# Substitutions in a minibinder against a Streptomyces helix-turn-helix protein

The binder covers a surface of short helices and connecting loops on a helix-turn-helix domain-containing protein from Streptomyces. Two helices of the 86-residue binder lie across this patch. Nothing here has been made or tested, and all structures and binding effects are predictions.

Target sequence: MTIAVEPAAPEYVWTANNALVFTPRGMPPASYPVLIHLLGRQEPGGRCLVTHGTLAAEIGITRSKVTRGLQHLAFARMVWKEGNGSYRLSPLIAGFRTPAEQLHAIGAMDDDDRFDHPDFQERYEHQIEQHEEEKRAKAAERQRRLEPPIDLATRRRT

Starting binder: DDDDDDDDAVEFMRVLGNAYRVLKEQFREERQRNPDLDDDKFEQRLANLEQAFEQLRERFSREVGDSPRSRAFLRQVRAEIEEAER

Folding the sequences together gives this model.
């Protein structure tokens, strides 16, 4: 009996959505339609082949709001970028063909990449603080490089 | 700078509902184009997406808070979803 020689049925996925209880408060509103859109477009295993422009057009919001939404999903460890036009849903919420495949993928995660911790809210907020500190450090460094050279004649007179 | 108007939470709840509605229509179209799909696995995929949407919608609604404007908006979104299901 021939069984499924033609169909590779990769669009059938199993999703365990229980981990969505660990969604942090304070994400930009755009994070929510972005996340649901990725959940609907994912390949088995959670890979989403999509650009910011395509997401923006399909959702009906600006590209800049998509970018910020994705950034905060990364702070929450729910979605991360794997390459140009390629994003990955955490195995904790991604769809797999079987529950066993999902459990295997979760077991391979580094603990720091998991978001299903009781202190998930604090971890998310820490990522925001780290990002803001990096922005201030880069802005201060850029300002220092743009300062005019010190006038040597003025230095000598004082 | 141009990426952070203060949250119009009412507008983004509508955007969230519309995104889900569009995905649900895309799933129905995919099913029609592929009659050999395993119906049980397809229905499970759709049910999982619906569960994710409901959890995200409920979480977002709690952040917006309970106000007459928020309640009116949520009634409108529910009505639009119900109309699309007919």
């Amino acid at each position: 009996m021939t069984i499924a020689v033609e169909p590779a049925a990769p669009e059938y996925v199993w999703t365990a959505n229980n981990a969505l209880v660990f969604t942090p408060r304070g994400m930009p509103p755009a994070s929510y339609p972005v996340l649901i859109h990725l959940l609907g477009r994912q390949e088995p295993g959670g890979r989403c082949l999509v650009t910011h422009g395509t997401l923006a057009a399909e959702i009906g919001i600006t590209r800049s709001k998509v970018t910020r939404g994705l950034q905060h999903l990364a702070f929450a460890r729910m979605v991360w970028k794997e390459g140009n036009g390629s994003y990955r849903l955490s195995p904790l919420i991604a769809g797999f063909r079987t529950p066993a495949e999902q459990l295997h993928a979760i077991g391979a995660m580094d603990d720091d990449d998991r978001f299903d911790h009781p202190d998930f809210q604090e971890r998310y907020e820490h990522q925001i603080e780290q990002h803001e500190e990096e922005k201030r450090a880069k802005a201060a460094e850029r300002q220092r490089r743009l300062e005019p050279p010190i006038d040597l004649a003025t230095r000598r007179r004082t | 700078d141009d990426d952070d108007d203060d949250d119009d939470a009412v507008e983004f709840m509508r955007v969230l509902g519309n995104a889900y509605r569009v995905l649900k229509e895309q799933f129905r179209e995919e099913r029609q184009r592929n009659p050999d799909l395993d119906d049980d696995k397809f229905e499970q995929r759709l049910a999982n997406l619906e569960q994710a949407f409901e959890q995200l919608r409920e979480r977002f609604s709690r952040e917006v808070g309970d106000s007459p404007r928020s309640r009116a908006f949520l009634r409108q979104v529910r009505a639009e979803i119900e109309e699309a299901e007919r």

Each design is compared with the parent sequence, meaning the best binder up to that point.

## 1. Gln55His

Should the binder carry Gln55His, its affinity is predicted to fall. Gln55, on the second helix, hydrogen-bonds to the backbone of target Asn17 and rests against target Leu20. With histidine, no reliable complex emerges. The rigid ring may be unable to reproduce glutamine's reach and bonding geometry. The starting sequence stays.

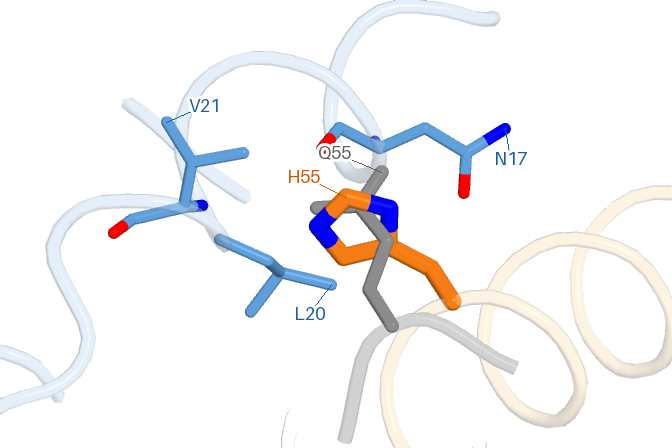
Gln55His beside target Asn17, Leu20 and Val21, with the old side chain gray, the new one orange and target residues blue. Throughout, dashed lines are the polar contacts of just the one model drawn; a bond that most other predictions lack is treated as absent in the text.

## 2. Val15Lys

Under the Val15Lys variant, interaction with the target is predicted to be favoured. Valine, on the first helix, contacts target Pro33 and Ile61. Lysine keeps both, reaches target Ile59 and hydrogen-bonds to the backbone of target Gly60, while binder Phe53 loses contact with target Ile36. Lysine probably suits this site because its long hydrocarbon stem covers nonpolar residues while its amine reaches a backbone carbonyl. This design becomes the parent sequence.

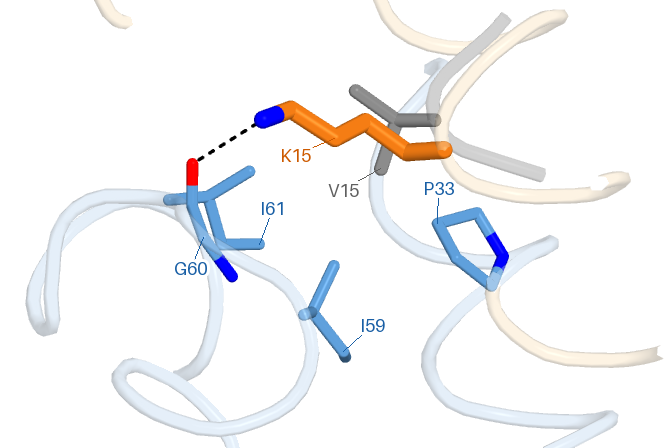
Val15Lys with target Pro33, Ile59, Gly60 and Ile61.

## 3. Arg45Lys

The modeled complex suggests that Arg45Lys leaves binding about unchanged. Arg45, on the second helix, has no persistent target contact, and lysine only grazes target Tyr12. Exchanging one long, positive side chain for another seems to matter little here. Arginine stays.

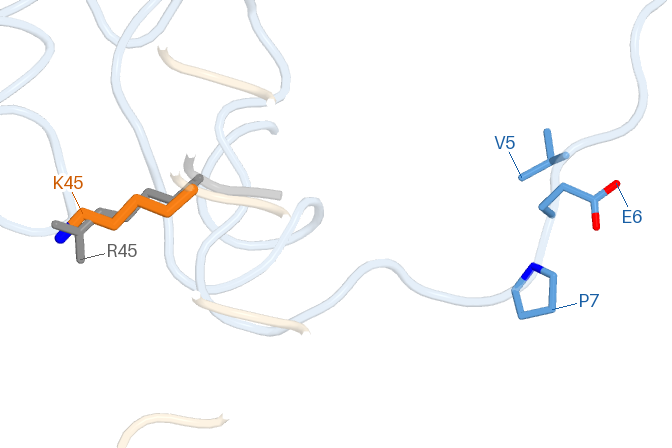
Arg45Lys with target Val5, Glu6 and Pro7.

## 4. Ala9Leu

The predicted effect of Ala9Leu is that binding gets much weaker. Ala9, early in the first helix, just brushes target Pro29, and the leucine variant has no dependable placement on the target. A light contact need not mean spare room, and the larger side chain may crowd the proline. Alanine is kept.

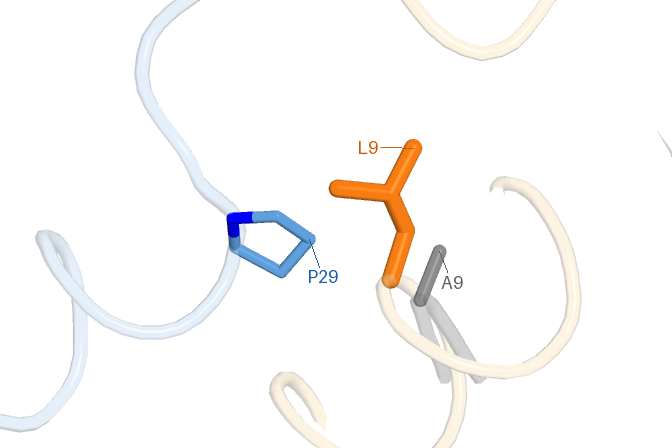
Ala9Leu near target Pro29, with the variant laid onto the parent's pose.

## 5. Leu56Arg

Computed affinity after Leu56Arg stands far below that of the parent sequence. From the second helix, Leu56 nestles among target Leu20, Tyr32, Leu35 and Ile36. The arginine variant cannot be placed with confidence. This hydrophobic cluster appears fitted to leucine, and a longer, charged side chain would be costly to bury there. The substitution is dropped.

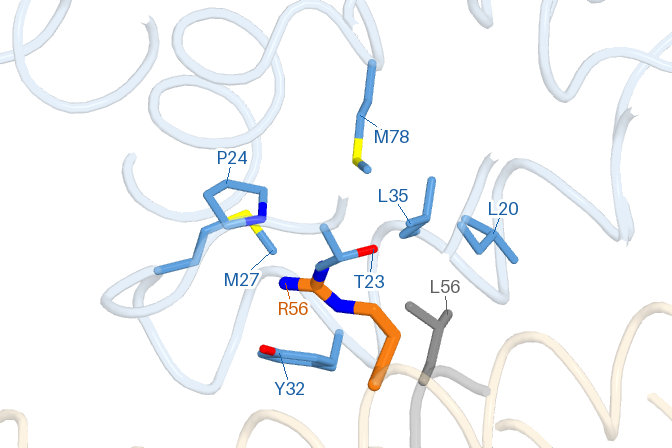
Leu56Arg laid onto the parent's pose, with target residues including Leu20, Tyr32 and Leu35.

## 6. Ala52Tyr

Set against the parent sequence, the Ala52Tyr variant is predicted to bind much worse. Ala52, one helical turn from binder Leu56, lightly touches target Leu20, Ile36 and Leu39. With tyrosine, the arrangement of the two proteins is uncertain. The gap probably accommodates a methyl group but not an aromatic ring. Alanine remains.

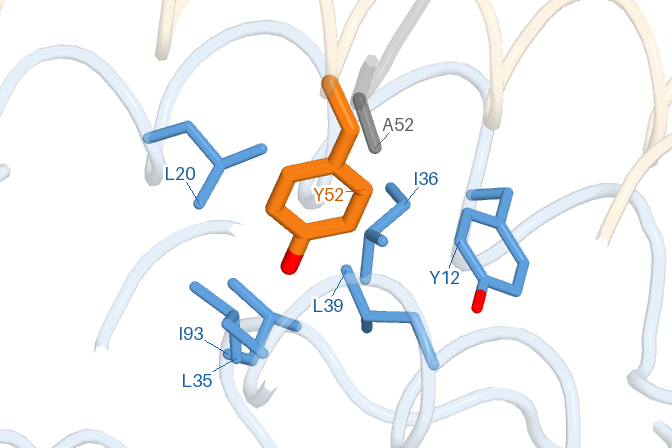
Ala52Tyr laid onto the parent's pose, with target residues including Leu20, Ile36 and Leu39.

## 7. Leu16Gln

Should the binder carry Leu16Gln, its affinity is expected to fall sharply. Leu16 extends from the first helix onto target Tyr32 and Ile36, which binder Leu56 also contacts. Glutamine yields no trustworthy complex. Although similar in size, it likely fits this nonpolar surface poorly and would bury an amide that needs hydrogen-bond partners. Leucine stays.

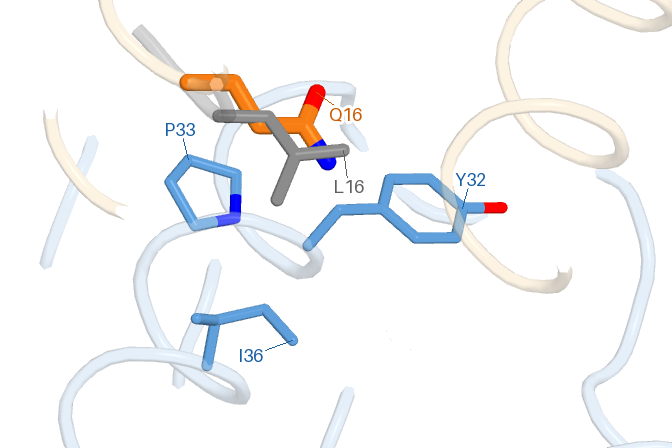
Leu16Gln facing target Tyr32, Pro33 and Ile36.

## 8. Asp4Ile

Under the Asp4Ile variant, interaction with the target is predicted to be disfavoured. Asp4, in the acidic N-terminal tail, has no lasting target contact. Isoleucine settles against target Pro29, and binder Arg59 gains contact with target Tyr32. These additions do not explain the decline, though the loss of negative charge might contribute. Aspartate is retained.

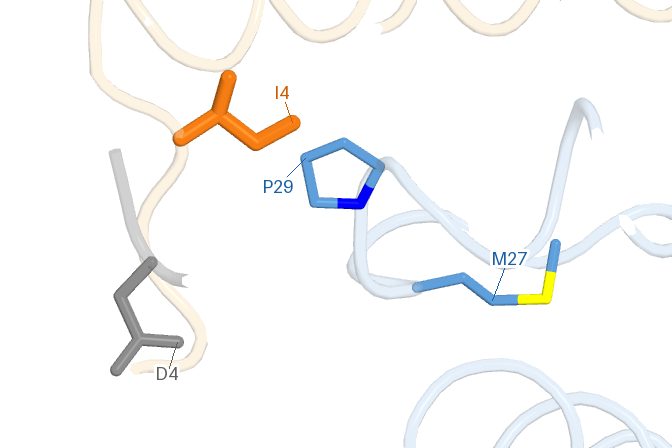
Asp4Ile with target Met27 and Pro29, the parent laid onto the new pose.

## 9. Leu16Val

The modeling suggests that Leu16Val greatly loosens binding. Leucine's contacts with target Tyr32 and Ile36 give way to an unreliable pose. Valine is nonpolar, but it is shorter and its β-branch suits helices less well. Together with the glutamine result, this implies that the site needs both leucine's shape and its hydrophobicity. The parent sequence is unchanged.

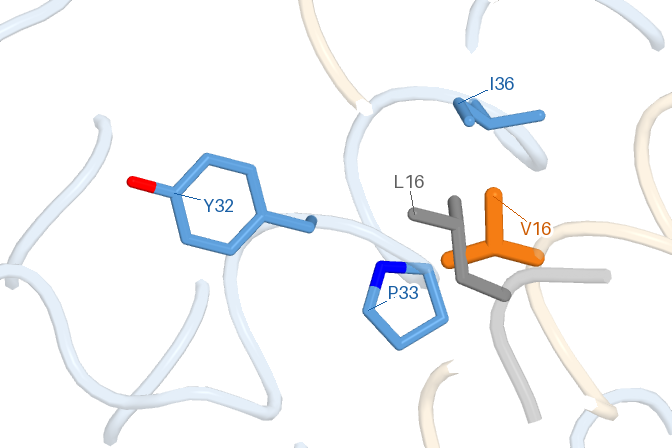
Leu16Val facing target Tyr32, Pro33 and Ile36.

## 10. Asp3Tyr

The expected effect of Asp3Tyr is that binding gets neither stronger nor weaker. At this tail position, neither aspartate nor tyrosine holds a consistent contact with the target, so the ring seems to find nothing useful to do. The substitution is not carried forward.

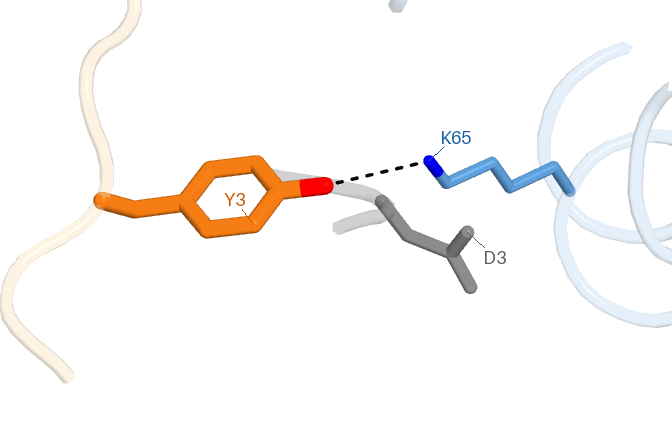
Asp3Tyr with target Lys65, the parent laid onto the new pose.

## 11. Asp3Trp

Predicted affinity after Asp3Trp stands far below that of the parent sequence. The aspartate has no stable target contact to lose, yet the tryptophan variant gives no credible complex. Tyrosine removes the same charge and is tolerated, so charge alone cannot account for this, and the contacts offer no explanation. Aspartate stays.

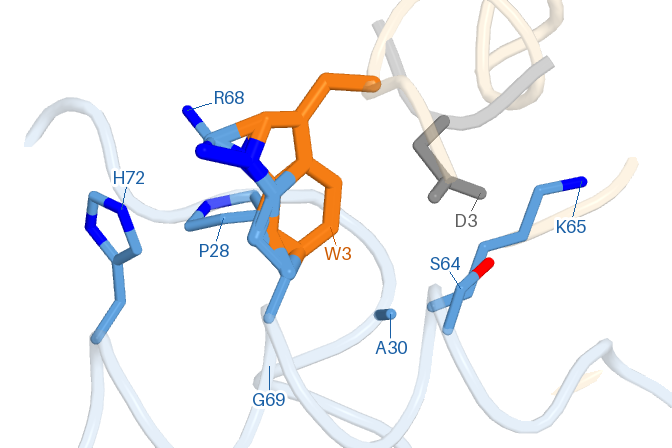
Asp3Trp with target residues including Pro28, Ala30, Lys65 and Arg68.

## 12. Asp4Met

Compared with the parent sequence, the Asp4Met variant is predicted to bind worse. Where aspartate has no regular partner, methionine leans on target Lys65, and binder Arg59 again gains contact with target Tyr32. Both hydrophobic replacements thus add contacts without benefit. The contacts leave this unexplained, but the position may prefer a charged, water-exposed residue. Asp4 remains.

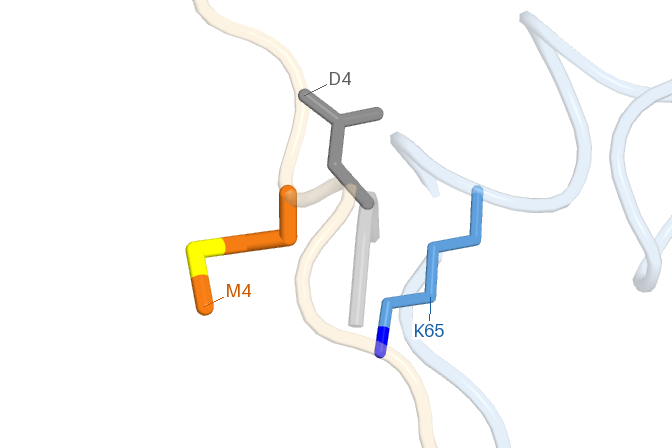
Asp4Met with target Lys65, the parent laid onto the new pose.

## 13. Leu56Phe

Should the binder carry Leu56Phe, its predicted affinity drops steeply. Leucine fits among target Leu20, Tyr32, Leu35 and Ile36, whereas phenylalanine leaves the binding mode unresolved. Hydrophobicity alone appears insufficient, perhaps because the broad, flat ring cannot occupy a space that suits a branched chain. Leucine is kept.

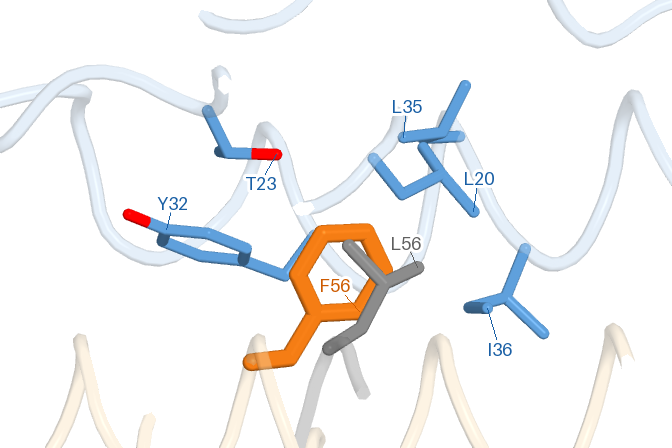
Leu56Phe with target Leu20, Thr23, Tyr32, Leu35 and Ile36.

## 14. Lys15Gln

Under the Lys15Gln variant, interaction with the target is predicted to be strongly disfavoured. Lysine lies along target Pro33, Ile59 and Ile61 and bonds to the Gly60 backbone. Glutamine produces no convincing pose. It may offer neither the nonpolar contact of the original valine nor lysine's long stem and charged tip. Lysine stays.

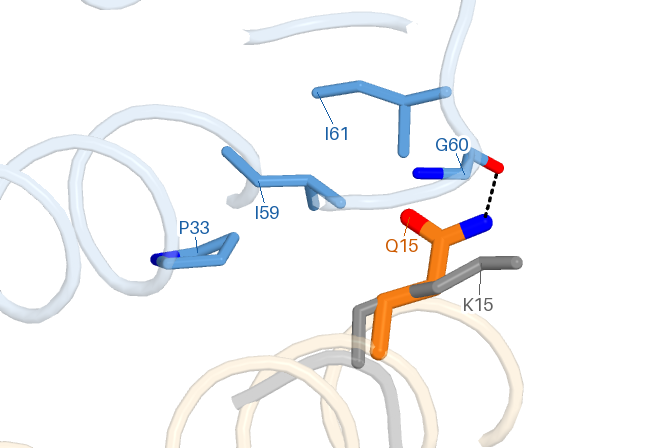
Lys15Gln with target Pro33, Ile59, Gly60 and Ile61.

## 15. Leu56Asn

The modeling suggests that Leu56Asn loosens binding considerably. Leucine's fit against target Leu20, Tyr32, Leu35 and Ile36 is replaced by an uncertain complex. Asparagine branches like leucine but is smaller and polar. Taken with arginine and phenylalanine, it points to a site selective for both shape and nonpolar character. The substitution is discarded.

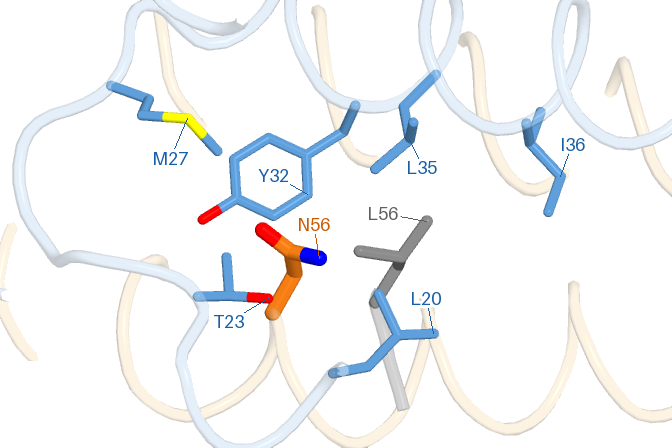
Leu56Asn laid onto the parent's pose, with target residues including Leu20, Tyr32, Leu35 and Ile36.

## 16. Leu23Glu

The predicted effect of Leu23Glu is that binding gets much stronger. Leu23, on the first helix, contacts target Ile36 and Gly40. Glutamate keeps Gly40, lies against and hydrogen-bonds to target His37, and forms a salt bridge with target Arg41. These polar partners apparently outweigh the like charge of nearby target Glu58.

The surrounding contacts shift too. Binder Lys15 adds a hydrogen bond to the backbone of target Ile59, and binder Ala19 meets target Pro33 and Ile36. Binder Phe12 loses target Lys65, and binder Leu49 loses target Ile36. This design becomes the parent sequence.

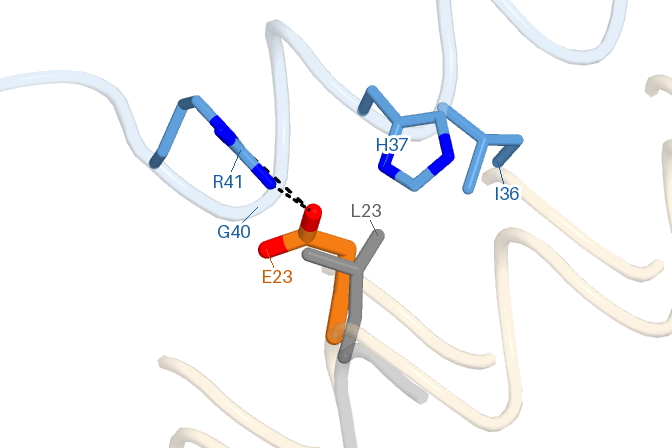
Leu23Glu with target Ile36, His37, Gly40 and Arg41.

## 17. Arg59Tyr

Computed affinity after Arg59Tyr stands far below that of the parent sequence. Arg59, on the second helix, hydrogen-bonds to the backbone of target Val21 and Thr23 and lies against target Thr23 and Tyr32. The tyrosine variant has no well-supported pose. A single hydroxyl on a rigid ring probably cannot replace arginine's several hydrogen-bond donors. Arginine is retained.

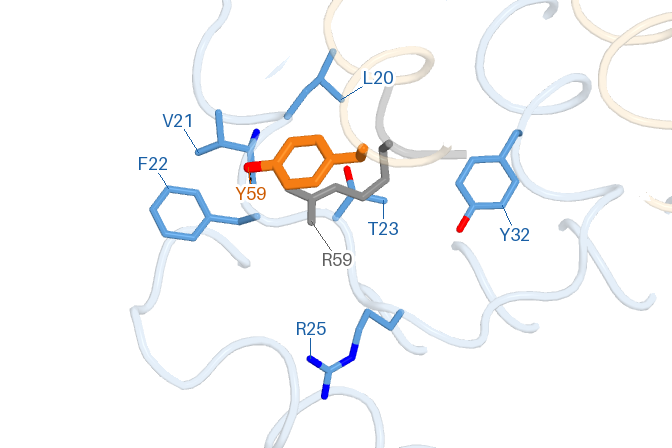
Arg59Tyr with target residues including Val21, Thr23 and Tyr32.

## What this target wants from a binder

The best design overall is design 16, which carries Val15Lys and Leu23Glu. It is predicted to bind far better than the starting binder, with a confidently modeled interface.

Final binder: DDDDDDDDAVEFMRKLGNAYRVEKEQFREERQRNPDLDDDKFEQRLANLEQAFEQLRERFSREVGDSPRSRAFLRQVRAEIEEAER

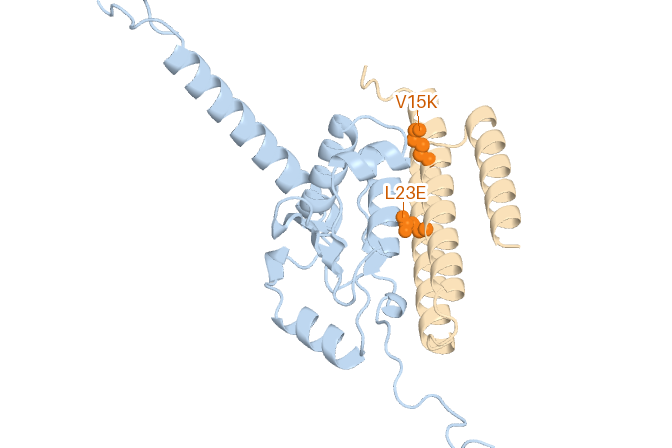
The final complex, with the target pale blue, the binder pale orange and the side chains of binder Lys15 and Glu23 as orange spheres.

The predictions favor a closely fitted hydrophobic center, with binder Leu16 and Leu56 against the target surface around Tyr32 and Ile36. Neither leucine tolerates the replacements tried. Binder Phe12 and Phe60 extend this surface over target Pro29, although neither was varied. Small side chains are preferred at binder positions 9 and 52.

Around that center, the predictions favor long polar side chains with specific partners. Binder Lys15 reaches the backbone of target Ile59 and Gly60, binder Glu23 pairs with target His37 and Arg41, and binder Arg59 bonds to the backbone of target Val21 and Thr23. Glutamine is preferred to histidine at binder position 55, beside target Leu20.

The changes to avoid, on these predictions, are altering the shape or polarity of the central leucines, enlarging the two alanines, and exchanging Lys15 for glutamine or Arg59 for tyrosine. Hydrophobic additions to the acidic tail are at best neutral, even when they create new contacts.